The surface covered here belongs to a DUF2442 domain-containing protein from Pseudomonadota. It joins an exposed loop, a nonpolar patch with aromatic side chains, and the edge of a strand rich in acidic residues. The binder is a small protein of two helices linked by a loop. No binder described here was made or tested; its structures and its effects on binding are computed predictions.

Target sequence: MHTHANAEEDRTPEIIPPITPSAPWRVREVEPRPQFRLWVRFNDGTEGDVDMAGLVRSSGAGVFAALRDEMLFRQVRLECGAVTWPGDLDLAPDAMYEAIKVHGEWVVE

Starting binder sequence: QSEEEEYDEYARKLREEIEELMKILRKKGVIPENLNYGEVGGVKTLEKWYEELKKKLEEAEKQ

Predicted complex (target, then binder):
């Protein structure tokens, strides 16, 4: 069944279709590490670390505060070439790529 | 334009809309000025923030 008598679904904004992630700055691999860190590799072979401890622990974490739960943090995956967690949380792969290309890591504060 | 370019353009427009909503909500005093919305989040995170900001605006306008 593709449709329900469920009108409240039409109140959400339209969702852009998924893409096939091919740009060099799209993430191809991700692995969680202890202390809110990630290792990533991009389509062009660039690798680096992401340190999210500053963001996650800060008072300004916003929606990212949910990742203080290490069990949730470790459920990281990839969607559309972006690092993604359950609950529709993701990171900007272009910003991540730029930081890693320039500094070898992205310290997210 | 390719599908990736359309996706990137969607993300850019979404960031612009979030910025505009934040200006309004900051003037109304309903969100903190230091809240970081769009510099680190990807499309899915931005969509969540957009929905939250729209709800805050609706609530503020009912008051």
């Amino acid at each position: 069944m593709h449709t329900h008598a469920n009108a409240e679904e039409d109140r959400t904004p339209e969702i852009i279709p998924p893409i096939t992630p091919s740009a060099p700055w799209r993430v191809r691999e991700v692995e969680p590490r202890p202390q809110f860190r990630l290792w990533v590799r991009f389509n062009d072979g660039t690798e680096g670390d992401v340190d999210m401890a500053g963001l996650v622990r800060s008072s300004g974490a916003g929606v990212f505060a949910a990742l203080r739960d290490e069990m949730l943090f470790r459920q990281v995956r990839l969607e559309c070439g972006a690092v993604t967690w359950p609950g529709d949380l993701d990171l900007a792969p272009d910003a991540m790529y730029e930081a890693i290309k320039v500094h070898g890591e992205w310290v997210v504060e | 334009q390719s599908e990736e370019e359309e996706y990137d353009e969607y993300a850019r427009k979404l960031r612009e809309e979030i910025e505009e909503l934040m200006k309004i909500l900051r003037k109304k005093g309903v969100i903190p000025e230091n809240l970081n919305y769009g510099e680190v989040g990807g499309v899915k995170t931005l969509e969540k923030w957009y929905e939250e900001l729209k709800k805050k605006l609706e609530e503020a306008e009912k008051q």

In the starting design, the binder's first helix lay along the target loop from Pro18 to Arg26. Binder Glu4 hydrogen-bonded with Ser22 and the backbone of Ala23 and formed a salt bridge with Arg26, which binder Asp8 also paired with. The binder's connecting loop placed Val40 against target Phe64, Trp106 and Val108. Its second helix ran beside the acidic strand, with Lys44 paired to target Glu79 and Lys48 near Asp88. This design was the first reference.

### Positions 41 and 42

The first candidate carried two replacements in the connecting loop, Gly41 to Tyr and Gly42 to Arg. Gly41 had only grazed target Phe64, Asp90, Leu91 and Ala92, while Gly42 had held Asp90 through backbone hydrogen bonds. The pair was predicted to be strongly deleterious, and the reference stayed. The model could not settle where either new side chain sat, so no new contacts can be read. A likely reason is bulk: two large side chains replaced residues that have none.

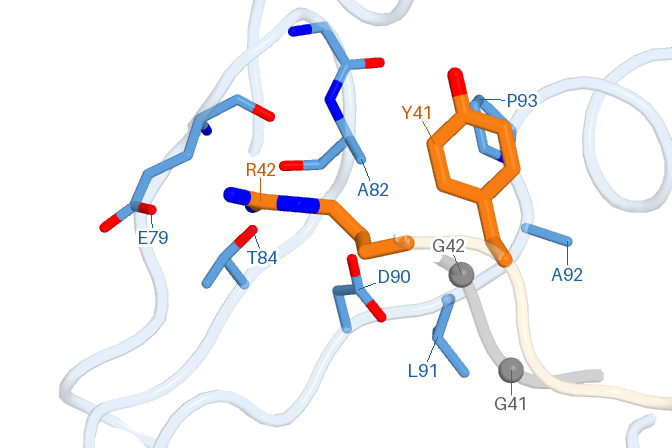
Gly41 to Tyr and Gly42 to Arg, laid onto the earlier design's pose, with target Asp90, Leu91 and Ala92 among the residues drawn; old side chains are gray, new ones orange and target residues blue. These views use one predicted model apiece and draw its polar contacts as dashes; the discussion ignores those that don't recur across predictions.

### Positions 6 and 41

This candidate combined Glu6 to Leu, in the first helix, with Gly41 to Ala. Glu6 had no steady contact with the target, and Gly41 made only the slight contacts already described. The pair came out ahead in the prediction and became the new reference. Ala41 now rested against target Phe64, although the neighboring Val40 lost its own contact there. A small nonpolar side chain plausibly suits an aromatic one, but Leu6 still touched nothing steadily, and the two contributions cannot be separated.

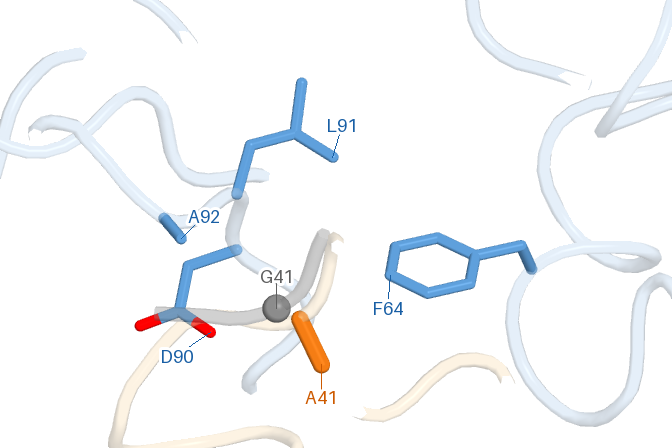
Gly41 to Ala, near target Phe64, Asp90, Leu91 and Ala92.

### Positions 6 and 40

Here Leu6 went back to Glu, and Val40 to Leu enlarged a nonpolar side chain in the loop. Val40 had lain against target Trp106 and Val108 and shared a backbone hydrogen bond with Ala92; Leu6 had no steady contact. The candidate came out behind, so the reference was kept. Leu40 reached target Leu55, Phe64 and Trp106 and retained the Ala92 bond, but contact with Val108 was gone, as was binder Tyr7's contact with Ile19. The larger side chain may have fitted less well, though the change at position 6 could equally have contributed.

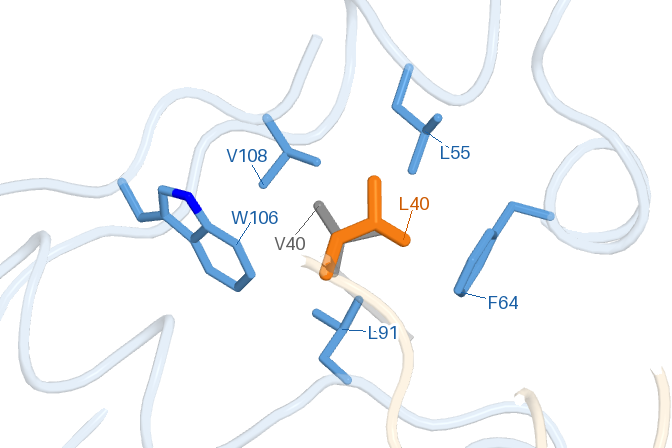
Val40 to Leu, near target Leu55, Phe64, Trp106 and Val108.

### Position 48

Lys48 to Asp was a single replacement in the second helix. Lys48 had hydrogen-bonded to the backbone of target Gly87 and lain along Asp88. The change was predicted to be deleterious and was not carried forward. Asp48 put a negative charge close to that of target Asp88, and repulsion between them is the likely reason. Elsewhere, binder Asn34 gained a hydrogen bond to Ser59 and Thr45 one to the backbone of Asp88, while Glu4 lost its salt bridge with Arg26 and Tyr7 its contact with Ile19.

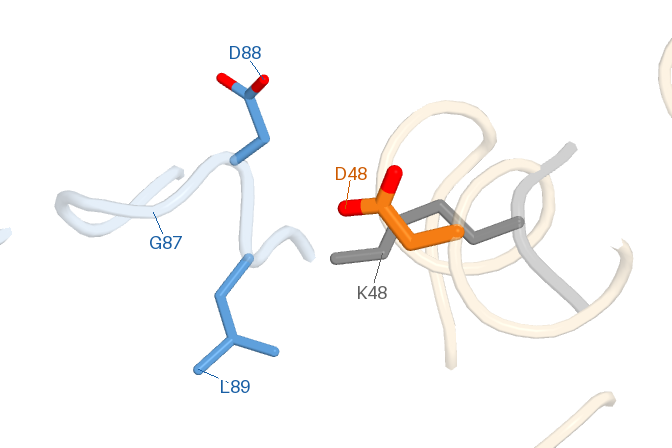
Lys48 to Asp, near target Gly87, Asp88 and Leu89.

### Positions 3 and 10

Two conservative replacements in the first helix followed: Glu3 to Asp and Tyr10 to Phe. Glu3 had brushed target Pro18 and Ile19, and Tyr10 had no steady contact. Together they were predicted to be neutral, and the reference did not change. Asp3 still brushed Ile19, and Phe10 met nothing steadily. Both positions probably sit at the margin of the interface, although two small opposing effects could also have canceled.

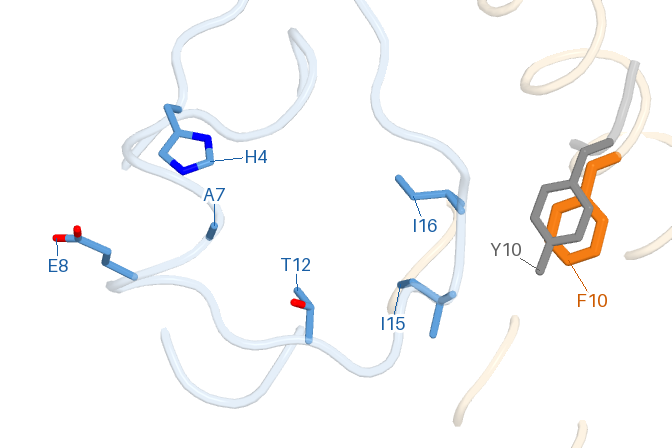
Tyr10 to Phe, with target His4, Ala7, Glu8, Thr12, Ile15 and Ile16 drawn.

### Positions 41 and 42 again

This candidate returned Ala41 to Gly and changed Gly42 to Pro. Ala41 had been resting on target Phe64, and Gly42 was bonded through its backbone to Asp90. The prediction put the candidate far behind the reference, which stood. Neither replacement had a placement clear enough to describe. Proline lacks the backbone hydrogen that other residues can offer to a hydrogen bond, which may have cost the link to Asp90; the loss of Ala41 may have added to the harm.

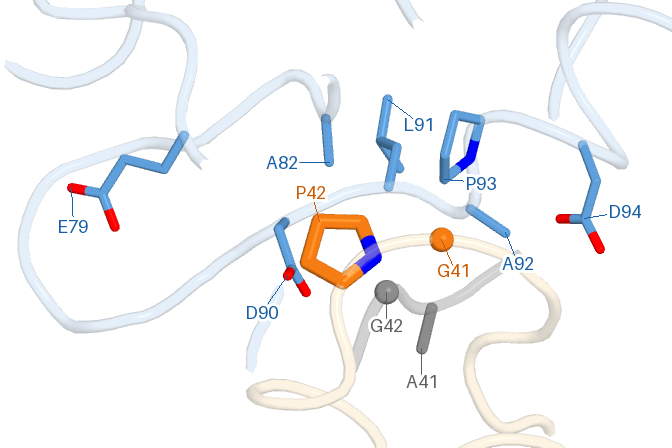
Ala41 to Gly and Gly42 to Pro, laid onto the earlier design's pose, with target Asp90, Leu91 and Ala92 among the residues drawn.

### Position 14

Leu14 to Ala trimmed a nonpolar side chain in the first helix that had no steady contact with the target. It was nevertheless predicted to be deleterious, leaving the reference in place. Ala14 made no contact either. The differences lay elsewhere: binder Tyr37 lost its contacts with target Gly62, Val63 and Phe64, while Trp49 gained one with Val63. Losing Tyr37's contacts fits the poorer result, but the contacts do not show how position 14 caused it.

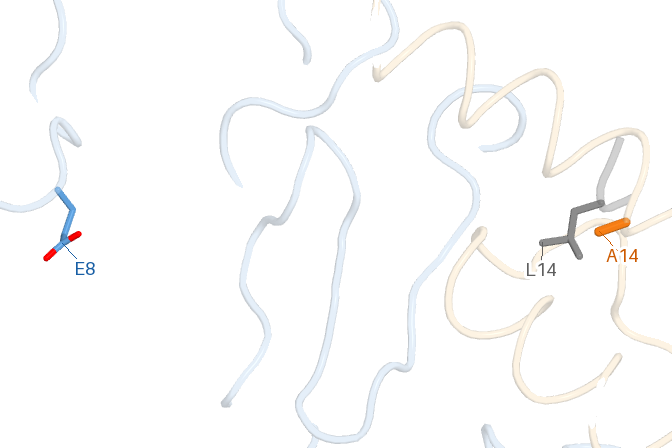
Leu14 to Ala, with target Glu8 drawn.

### Positions 35 and 49

Leu35 to Met, in the connecting loop, was paired with Trp49 to Glu, in the second helix. Neither original side chain had a steady contact with the target. The candidate was predicted to be beneficial and became the reference. Met35 settled against target Gly60 and Glu49 against Val63, while binder Asn34 gained a hydrogen bond to Ser59; Tyr37 gave up its contact with Val63. The added contacts may account for the gain, but it belongs to the pair, not to either replacement alone.

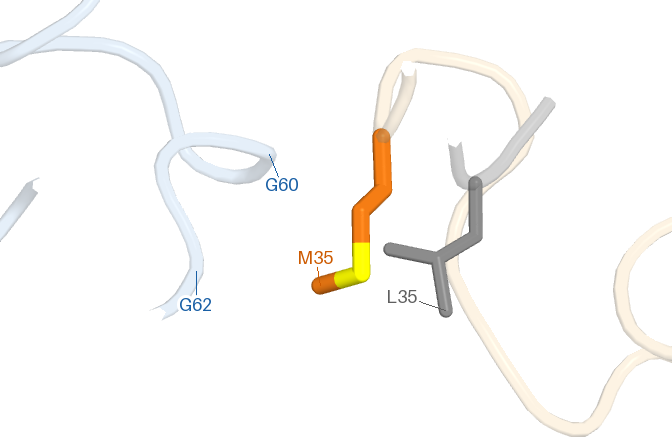
Leu35 to Met, near target Gly60 and Gly62.

### Position 41 alone

Ala41 to Val added bulk where Ala41 met target Phe64. This single replacement was predicted to be strongly deleterious, and the reference was unchanged. Val41 still touched Phe64, yet binder Asn34 lost its bond to Ser59, Met35 its contact with Gly60, and Tyr37 its contact with Phe64. The likely reason is size: the larger side chain seems to have disturbed the loop around it.

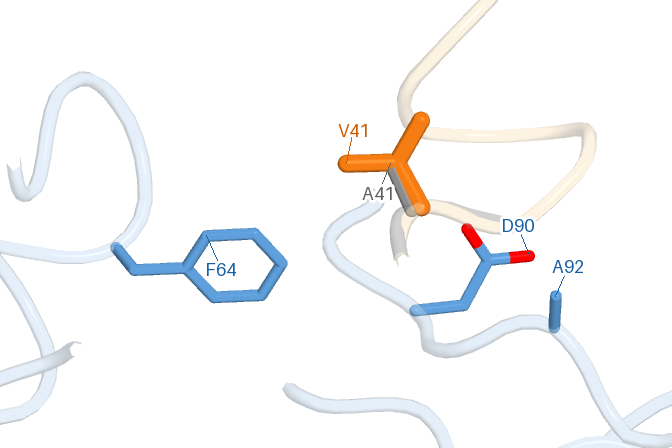
Ala41 to Val, near target Phe64, Asp90 and Ala92.

### Positions 4 and 37

The next candidate joined Glu4 to Tyr with Tyr37 to His. Glu4 had hydrogen-bonded to Ser22 and to the backbones of Ser22 and Ala23, and had paired with Arg26; Tyr37 had covered target Ala61, Gly62 and Phe64. In the prediction it fell far behind, and the reference held. Tyr4 lay against Trp25 and Asp94, and His37 kept only a trace of contact with Phe64. Val40 gained Phe64, but Tyr7 lost Ile19 and Asp8 lost Trp25. Tyrosine carries no negative charge to pair with Arg26, a probable part of the cost; the share due to His37 is unknown.

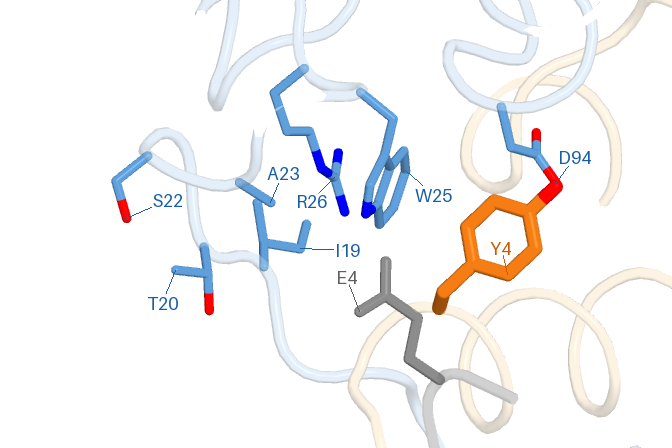
Glu4 to Tyr, near target Ser22, Ala23, Trp25, Arg26 and Asp94.

### Positions 34 and 43

Asn34 to Gly was combined with Val43 to Ile. Asn34 had hydrogen-bonded to target Ser58 and Ser59, while Val43 had bonded to Asp90 through its backbone. Together the replacements were predicted to be deleterious and were set aside. Ile43 kept its backbone bond, but Gly34 had no steady contact. Glycine has no side chain with which to replace the lost hydrogen bonds, a plausible reason, though an effect from Ile43 cannot be excluded.

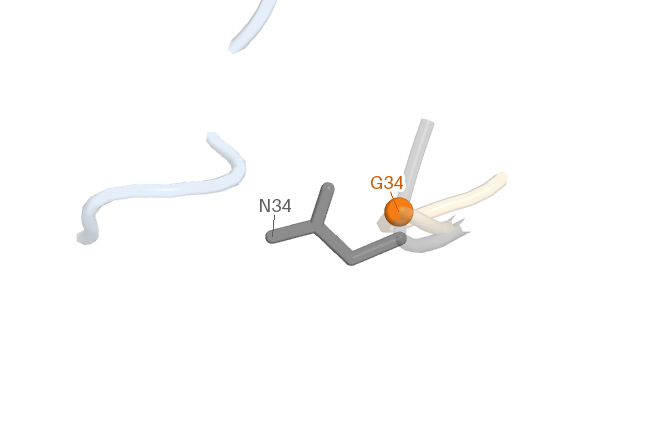
Asn34 to Gly, with the old binder laid onto the new pose and no target residue close enough to be drawn.

### Positions 4 and 34

This candidate carried Glu4 to Asp and Asn34 to Arg. The originals had the contacts just described: Glu4 with Ser22, Ala23 and Arg26, and Asn34 with Ser58 and Ser59. The outcome was predicted to be strongly deleterious, so the reference remained. Asp4 kept the salt bridge and most of its hydrogen bonds but lost the one to the backbone of Ser22, and Arg34 found no steady partner. Glu3, Tyr7 and Val40 gained contacts with Ile19, Arg26 and Phe64 respectively; Met35 lost Gly60, and both Tyr37 and Thr45 lost Phe64. Aspartate's shorter reach may have mattered, but this pair cannot show how much.

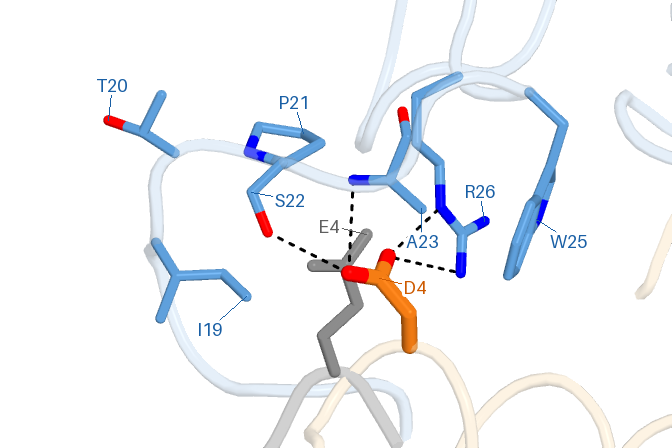
Glu4 to Asp, near target Pro21, Ser22, Ala23 and Arg26.

### Positions 35 and 41

Met35 to Gln accompanied Ala41 to Val. Met35 had touched target Gly60, and Ala41 had touched Phe64. The candidate came out far behind the reference, which was retained. Gln35 had no steady contact; Val41 still met Phe64, but Asn34 lost Ser59, and Tyr37 and Thr45 lost Phe64. Excess bulk at position 41 is again the likely reason, since Val41 alone had a similarly large predicted cost; what Gln35 added is unclear.

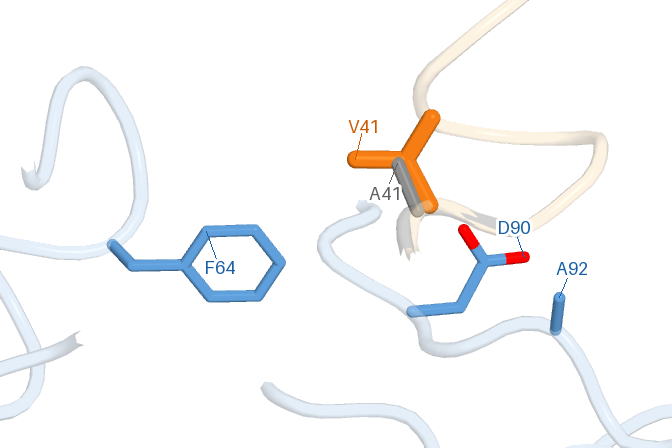
Ala41 to Val, in the candidate that also carried Met35 to Gln, near target Phe64, Asp90 and Ala92.

### Position 4 with aspartate

Glu4 to Asp was now the only replacement, at the residue bonded to Ser22 and Ala23 and paired with Arg26. It was predicted to be strongly deleterious, and the reference stood. Asp4 rested against Pro21 and Ala23 and bonded to Arg26 through its backbone, but its salt bridge and its bonds to Ser22 were gone. Val40 gained Phe64, while Met35 lost Gly60 and Thr45 lost a backbone bond with Asp88. The charge was unchanged, so the shorter side chain is the likely cause.

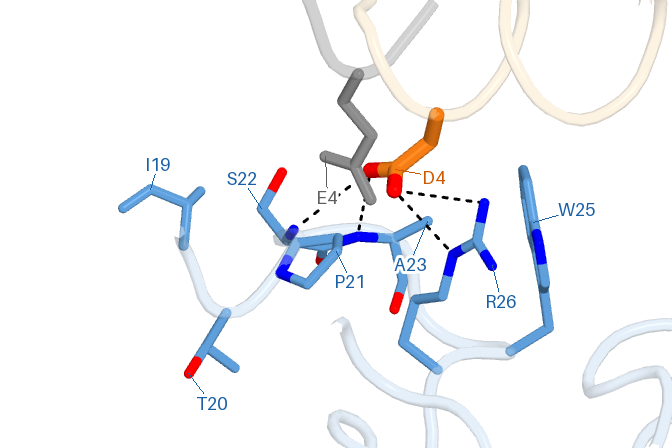
Glu4 to Asp as a single replacement, near target Pro21, Ser22, Ala23 and Arg26.

### Position 39

Glu39 to Lys reversed a charge in the connecting loop, where Glu39 had only skimmed target Ala92 and Ala95. The replacement was predicted to be beneficial and became the reference. Lys39 skimmed the same two residues, while Glu4 gained contact with Ala23 and Lys44 with Glu79. A positive charge may simply suit this acidic side of the target better, but the direct contacts do not explain the gain.

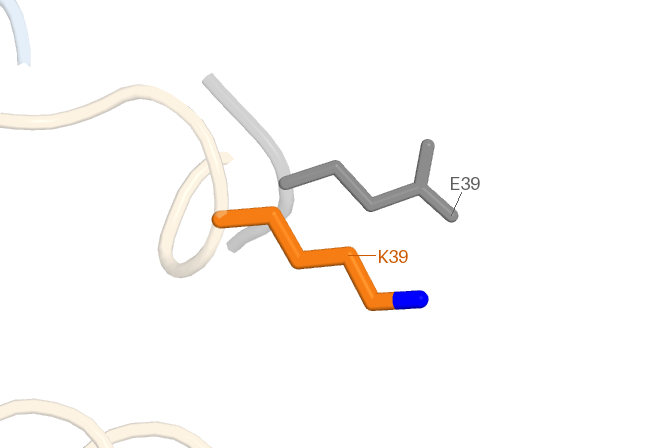
Glu39 to Lys, with no target residue close enough to be drawn.

### Position 4 with tyrosine

Glu4 to Tyr was tried by itself. Glu4 now lay against target Ile19, Pro21, Ser22 and Ala23, with its hydrogen bonds and its salt bridge to Arg26 in place. The candidate came out far behind in the prediction, and the reference was kept. Tyr4 touched only Pro21. Asn34 gained a bond to the backbone of Gly60, but Tyr7 lost Ile19 and Thr45 lost a bond to the backbone of Asp88. An uncharged aromatic side chain could not replace glutamate's pairing with Arg26, the likely main loss.

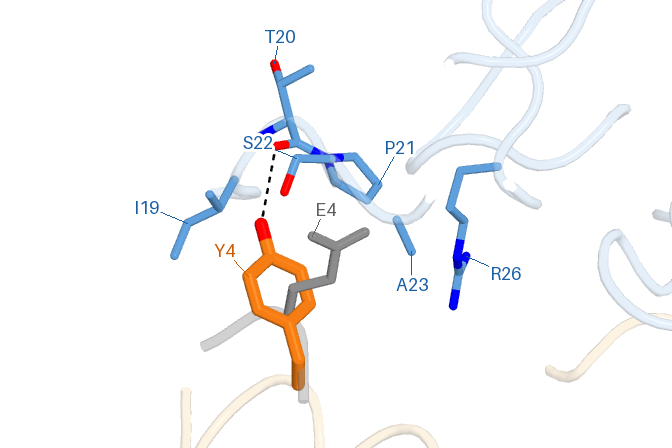
Glu4 to Tyr as a single replacement, near target Pro21, Ser22, Ala23 and Arg26.

### The final reference

The overall best was the candidate with Lys39, which also carried Leu6, Met35, Ala41 and Glu49. It was predicted to be far better than the starting design.

Final binder sequence: QSEEELYDEYARKLREEIEELMKILRKKGVIPENMNYGKVAGVKTLEKEYEELKKKLEEAEKQ

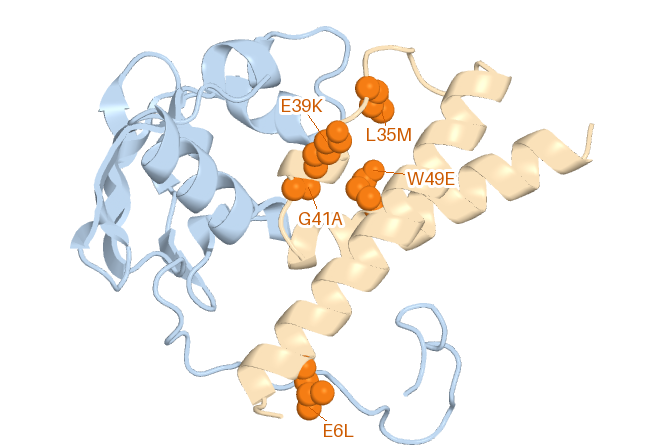
The whole final complex, with the target pale blue, the binder pale orange, and the side chains that differ from the start shown as orange spheres.

### What this target wants from a binder

The predictions favor a glutamate at position 4, long enough and negatively charged to meet Ser22, Ala23 and Arg26; aspartate and tyrosine each carried a large predicted cost on their own. Asp8 also pairs with Arg26, but it was never varied.

In the connecting loop, position 41 favors a small nonpolar side chain against Phe64. Alanine served well and valine was too much, while the evidence against glycine and tyrosine is clouded by changes at position 42. There, glycine looks the safest choice for keeping the backbone bonds to Asp90, though both alternatives came with a change next door. Val40 suits the patch of Trp106 and Val108, and Tyr37 covers Ala61 to Phe64. Asn34 offers a polar side chain to Ser59; glycine and arginine lost that contact, but never as single changes. Met35 and Glu49 are favored as a pair.

Facing the acidic strand, the predictions favor positive charge: Lys44 beside Glu79 and Asp88, and Lys48 near Gly87 and Asp88, where aspartate was unfavorable. Lys39 also helped, for reasons less clear. Thr45, never varied, bonds with Asp88 and Asp90. Leu14 is worth keeping despite having no target contact. Above all, avoid bulk at positions 41 and 42, negative charge beside Asp88, and any loss of glutamate's reach or charge at position 4.